The binder covers a patch of an archaeal MoaD/ThiS family protein made of two short helical stretches and the loops beside them. The surface is mixed, with small residues and leucines lying among charged side chains. The target is a protein from Nitrososphaerota, and the binder is a nanobody, numbered sequentially along its chain.

Target sequence: MRVSLRFIPGSAAKLLGFSSLEVLDLPDRSSYGSLVKLLDERFKASSGSSGESILDHFMLLIGGEPILKKLDQEIDPREEVKVIMLALGG

Starting nanobody: QVQLQESGGGLEQAGDSLRLSCAASGLTFILYAMGWFRQAPGKEREFVAYISHLGRSTYYTNSVKGRFTISRDNAKNTVYLQMNSLKPEDTAVYYCARDEGYGPNEDPGGPYYWGQGTQVTVSS

At the outset, the nanobody's CDR1 loop lies against target Val36, Lys37, Asp40, Leu55 and Leu71. CDR2 gathers around target Asp72, while CDR3 runs along the target from Arg29 to Glu41. Every structure and outcome here is an in silico prediction, with binding judged from a model's score for the interface. Each design is compared with the parent sequence, meaning the best so far, and all mutations are in the nanobody.

The first design changes isoleucine 30 to alanine and tyrosine 102 to phenylalanine. Ile30 rests on target Leu71; Tyr102 lies against target Ser34, Lys37 and Leu38, with backbone hydrogen bonds to Ser30 and Ser34. The pair is predicted to be strongly deleterious, and no reliable pose emerges. Lost hydrophobic bulk or the missing hydroxyl could be responsible.

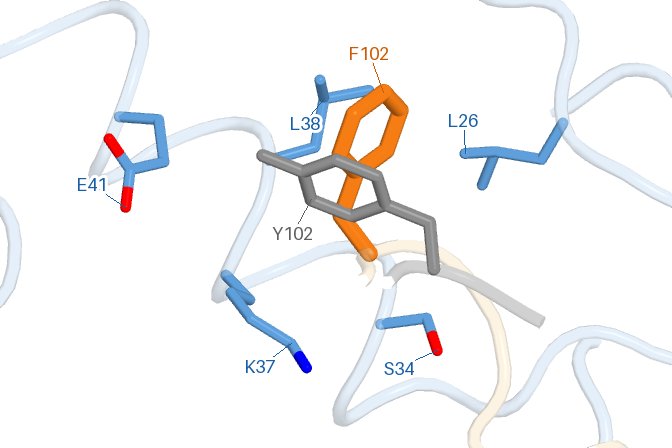
Tyrosine 102 to phenylalanine near target Ser34, Lys37, Leu38 and Glu41, with the old side chain gray, the new one orange and target residues blue. The close-ups each come from a single predicted structure, whose polar contacts are dashed; the text counts only contacts that most of the models share.

In CDR2, serine 52 to histidine is combined with arginine 56 to tryptophan. Both original residues hydrogen bond to target Asp72, Arg56 through a backbone contact. By the score this design is far inferior, with no dependable placement. Two large rings may crowd the loop around the aspartate.

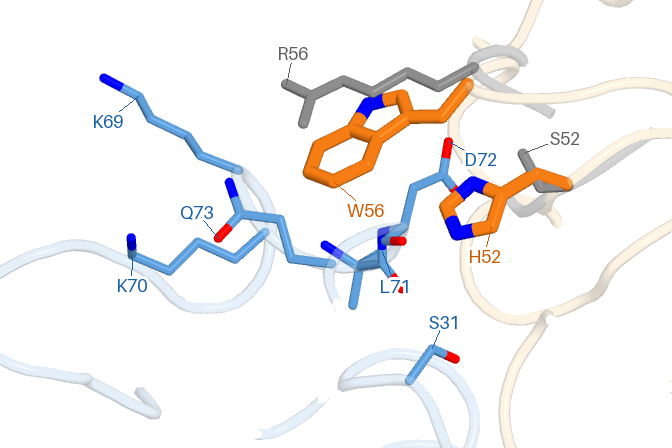
Serine 52 to histidine and arginine 56 to tryptophan near target Leu71 and Asp72.

Leucine 54 to alanine comes with aspartate 99 to glutamate. Leu54 covers target Leu71 and Asp72, and Asp99 has a backbone hydrogen bond to target Lys37. The predicted effect is severely deleterious, leaving the complex uncertain. Alanine would give up packing surface, though the longer acid may also contribute.

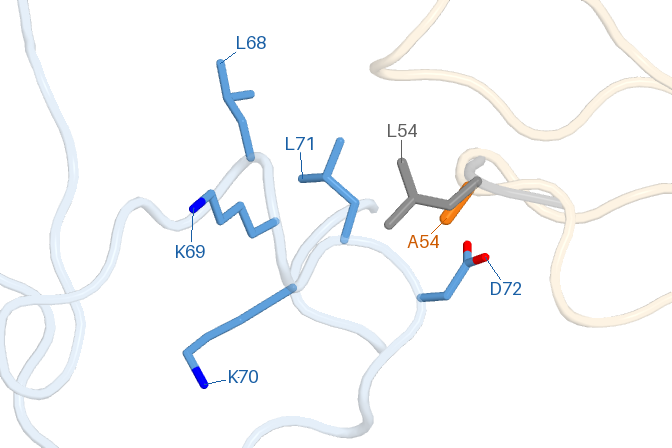
Leucine 54 to alanine near target Lys69, Leu71 and Asp72.

Arginine 56 to serine alters, on its own, a residue that packs against target Asp72 and shares a backbone hydrogen bond with it. The mutation is predicted to be beneficial and enters the parent sequence. Ser56 keeps both contacts and adds another hydrogen bond to Asp72. A short hydroxyl donor probably meets the carboxylate more readily than a long, flexible arginine.

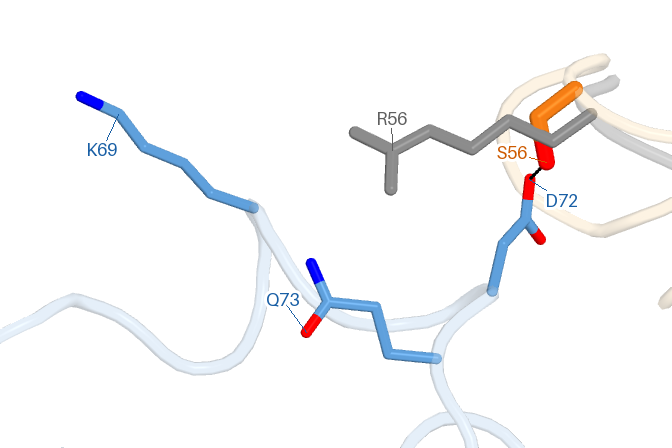
Arginine 56 to serine near target Lys69, Asp72 and Gln73.

Leucine 54 to tyrosine replaces a side chain that now touches target Lys69 as well as Leu71 and Asp72. This design is inferior by the score. Tyr54 gains a hydrogen bond to the backbone of target Leu68 and stays on Leu71 and Asp72, but loses Lys69. The branched leucine seems to fit better than a flat ring, despite the extra bond.

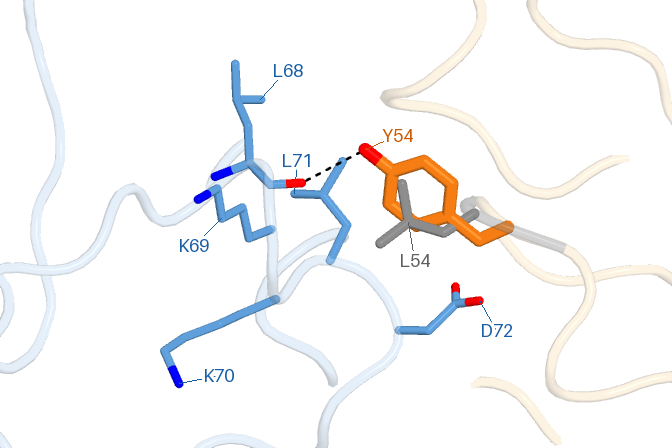
Leucine 54 to tyrosine near target Leu68, Lys69, Leu71 and Asp72.

Serine 56 to asparagine is paired with tyrosine 102 to lysine. Ser56 bonds to target Asp72, while Tyr102 lies on target Lys37 and Leu38 and, in this parent, hydrogen bonds to Glu41. Together they are predicted to be highly deleterious, with no trustworthy pose. Lysine would remove the ring and bring positive charge beside Lys37, although asparagine may share the blame.

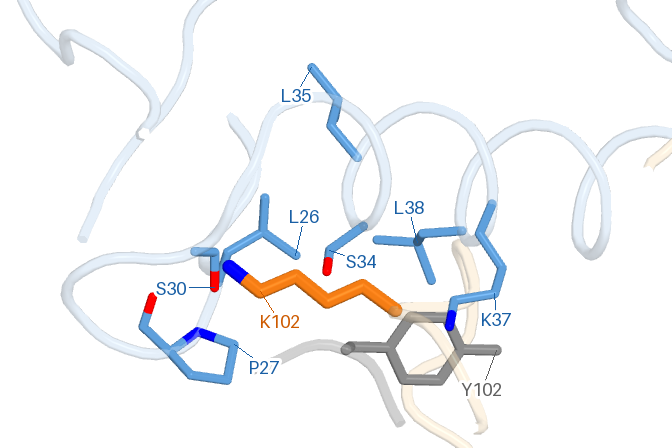
Tyrosine 102 to lysine near target Ser34, Lys37 and Leu38.

Tyrosine 102 to lysine recurs with glycine 103 to serine, at a position that makes a backbone hydrogen bond to target Ser34. The design is far inferior by the score and cannot be placed with confidence. Lys102 is the suspect common to both designs, but is never tested alone.

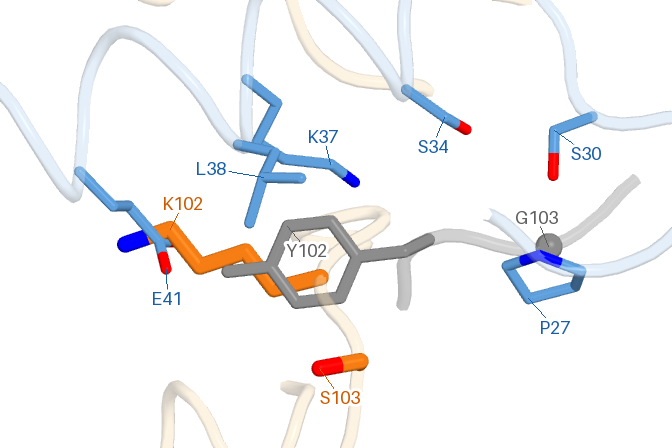
Tyrosine 102 to lysine and glycine 103 to serine near target Ser30, Ser34, Lys37 and Glu41.

Isoleucine 30 to serine changes only the CDR1 residue resting on target Leu71. It is predicted to be strongly deleterious, and the model finds no convincing pose. A small polar side chain presumably cannot cover the leucine or support the loop as isoleucine does. Lost bulk here could also account for the earlier result with alanine.

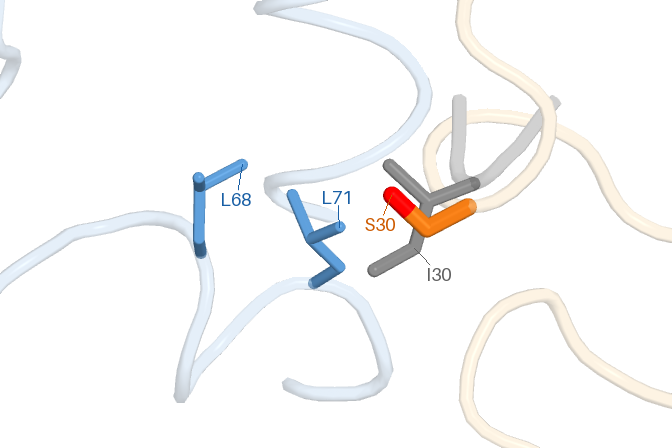
Isoleucine 30 to serine near target Leu68 and Leu71.

Tyrosine 32 to glutamate accompanies glycine 55 to serine. Tyr32 lies against target Lys37, and Gly55 makes a backbone hydrogen bond to target Asp72. The score rates the pair far inferior, and the binding mode is unresolved. An opposite charge may be a poor substitute for a ring along the lysine's hydrocarbon stem, or the CDR2 turn may need glycine.

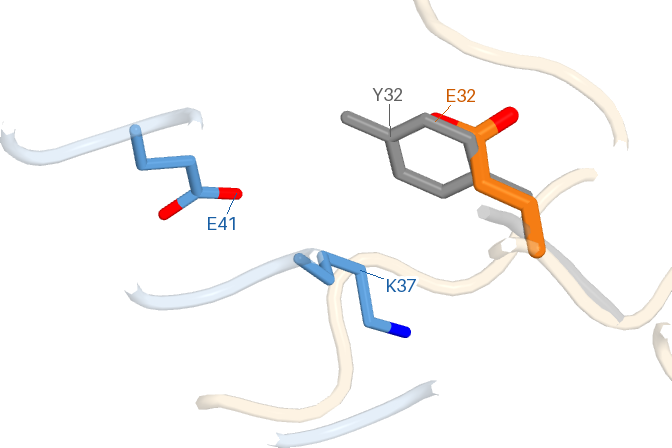
Tyrosine 32 to glutamate near target Lys37 and Glu41.

Another design joins isoleucine 30 to leucine with leucine 31 to glutamate. Ile30 meets target Leu71, and Leu31 nestles among target Val36, Lys37, Asp40 and Leu55. The combination is predicted to be severely deleterious, without a reliable structure. Glutamate would put charge on a largely nonpolar spot beside Asp40, though the reshaped side chain at 30 may matter too.

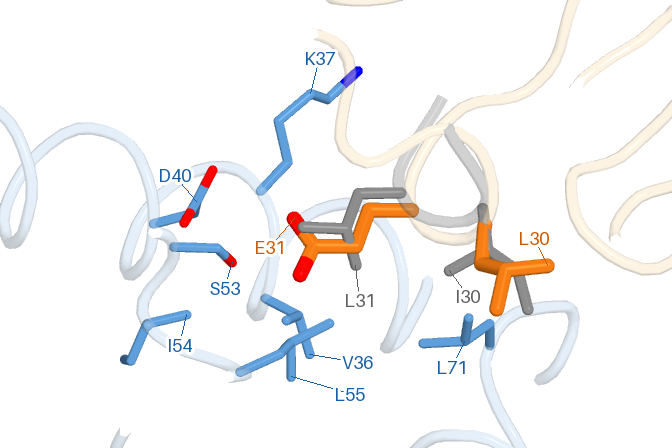
Isoleucine 30 to leucine and leucine 31 to glutamate near target Val36, Asp40, Leu55 and Leu71.

Leucine 31 to alanine revisits that spot, together with histidine 53 to serine. His53 packs against target Gly33 and Leu71 and has a backbone hydrogen bond to Asp72. The result is far inferior by the score, with no settled pose. Shrinking both side chains probably leaves gaps at the interface.

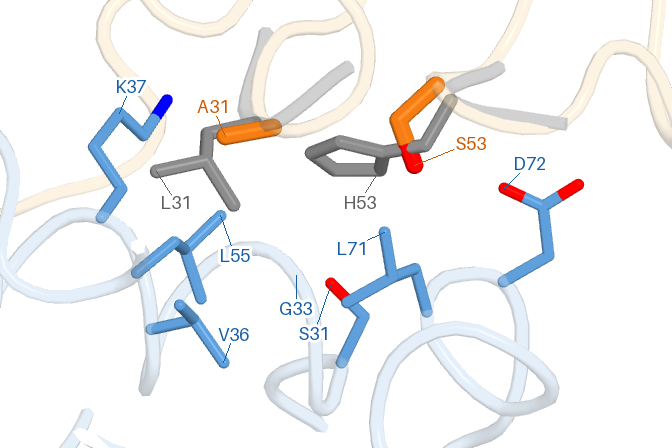
Leucine 31 to alanine and histidine 53 to serine near target Gly33, Val36, Leu55 and Leu71.

Histidine 53 to phenylalanine, over target Gly33 and Leu71, is combined with asparagine 105 to serine, which in this parent only grazes target Ser31. The pair is predicted to be beneficial, and both mutations join the parent sequence. Phe53 keeps the histidine's contacts, while Ser105 brushes Ser31 and Asp72. A nonpolar ring plausibly suits the flat surface at a glycine and the neighbouring leucine, but neither mutation is isolated.

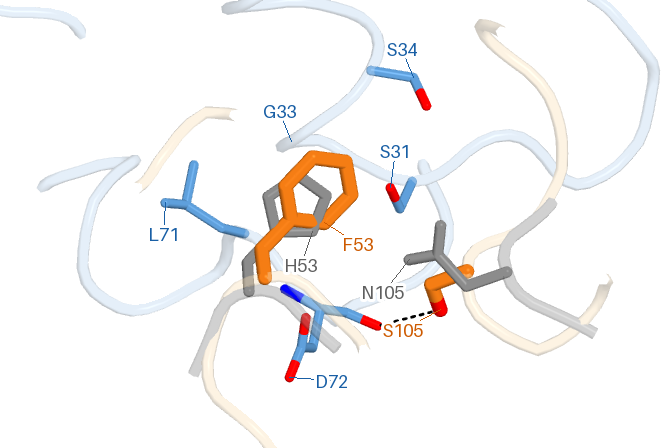
Histidine 53 to phenylalanine and asparagine 105 to serine near target Ser31, Gly33, Leu71 and Asp72.

Glycine 55 to arginine and glycine 103 to glutamine alter residues with backbone hydrogen bonds to target Asp72 and Ser34, respectively. The prediction is strongly deleterious, and the pose is indeterminate. Where the backbone approaches the target so closely, there may be little room for a side chain.

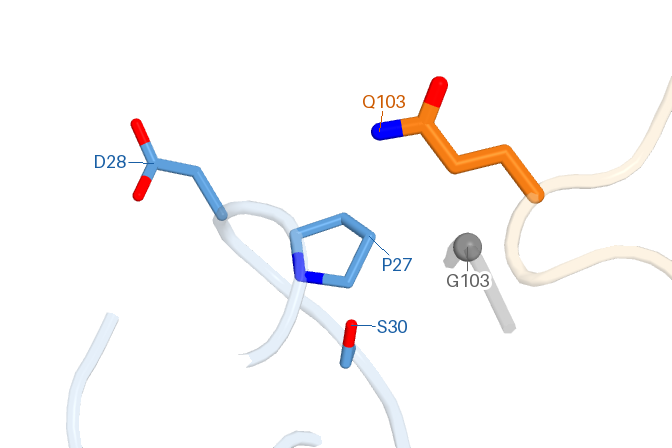
Glycine 103 to glutamine near target Pro27, Asp28 and Ser30.

Phenylalanine 53 to histidine restores the original ring over target Gly33 and Leu71, while leucine 54 to arginine replaces the packing on target Lys69, Leu71 and Asp72. This design is far inferior by the score and lacks a credible pose. Since earlier parents accommodate histidine, arginine is the likelier cause, perhaps because its charge would lie near Lys69.

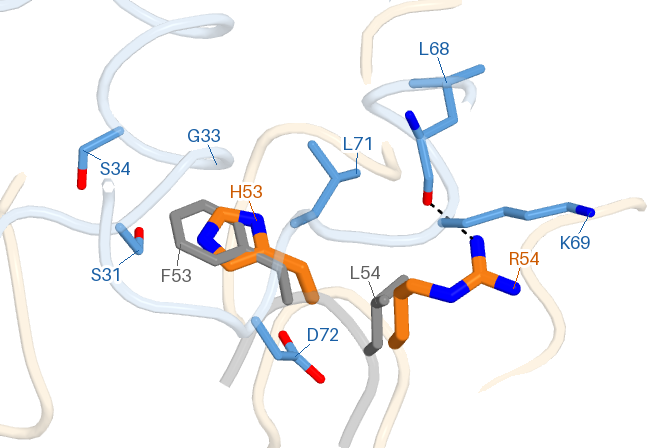
Phenylalanine 53 to histidine and leucine 54 to arginine near target Gly33, Lys69, Leu71 and Asp72.

Alanine 33 to glutamate comes with aspartate 99 to serine. Ala33 has no consistent contact with the target, and Asp99 makes a backbone hydrogen bond to target Lys37. The design is superior by the score and becomes the parent sequence. Ser99 keeps that bond, while Glu33 sits near the like charge of target Asp72. These contacts do not explain the gain, and neither mutation can be credited separately.

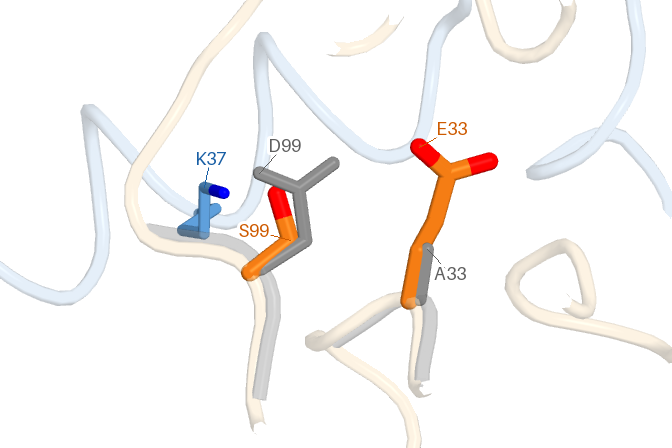
Alanine 33 to glutamate and aspartate 99 to serine, with target Lys37.

Serine 52 to alanine removes a hydroxyl that hydrogen bonds to target Asp72. The mutation is predicted to be neutral, and the parent keeps serine. Ala52 packs against the aspartate instead, and nanobody Leu54 regains contact with target Lys69. With several other bonds to Asp72, small size may matter more here than the hydroxyl.

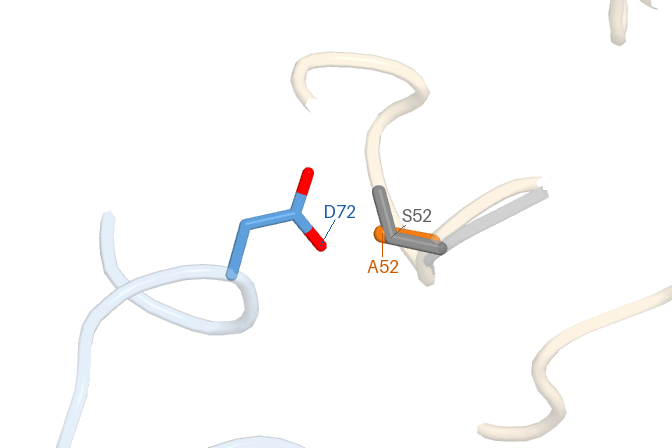
Serine 52 to alanine beside target Asp72.

Phenylalanine 53 to methionine exchanges the ring on target Gly33 and Leu71 for a flexible chain. It is predicted to be deleterious. Met53 retains the same partners and nanobody Leu54 picks up target Lys69, but Leu31 loses target Lys37, and Tyr102 loses target Pro27 and its backbone bond to Ser30. A rigid ring may help seat the other loops.

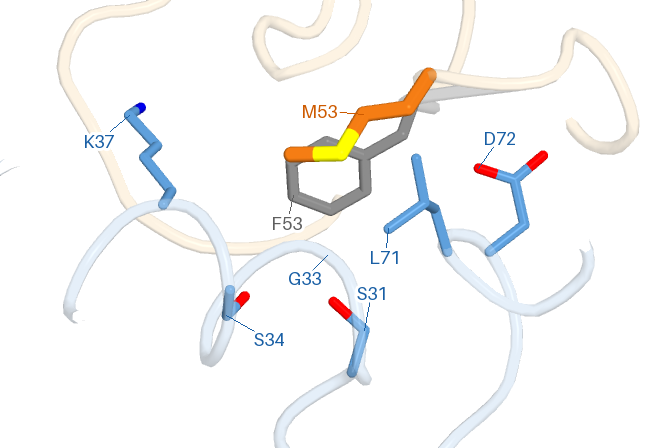
Phenylalanine 53 to methionine near target Gly33, Leu71 and Asp72.

The best design overall carries alanine 33 to glutamate, histidine 53 to phenylalanine, arginine 56 to serine, aspartate 99 to serine and asparagine 105 to serine. It is far superior to the start by the score, and its interface is predicted with confidence.

Final nanobody: QVQLQESGGGLEQAGDSLRLSCAASGLTFILYEMGWFRQAPGKEREFVAYISFLGSSTYYTNSVKGRFTISRDNAKNTVYLQMNSLKPEDTAVYYCARSEGYGPSEDPGGPYYWGQGTQVTVSS

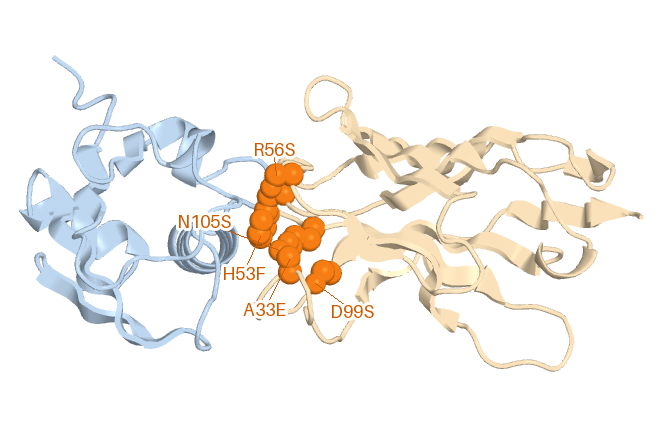
The final complex, with the target pale blue, the nanobody pale orange and the mutated side chains as orange spheres.

For this target, the predictions favor hydrophobic cover for its Leu71: isoleucine at nanobody position 30, phenylalanine over methionine at 53, and leucine over tyrosine at 54. Target Asp72 is best met by a compact CDR2 rich in backbone hydrogen bonds, with serine at 56 and serine or alanine at 52. Along the target helix bearing Lys37, the favored designs retain Leu31, Tyr32 and Tyr102, and they also keep Gly55 and Gly103, though the evidence for these five comes only from paired mutations. The salt bridge from nanobody Glu106 to target Arg29 persists but is untested, and Glu33 with Ser99 is supported only as a pair. The clearest change to avoid is a small polar residue at 30; more tentatively, the predictions disfavor shrinking or charging the other packing residues, adding bulk around target Asp72, and replacing either glycine.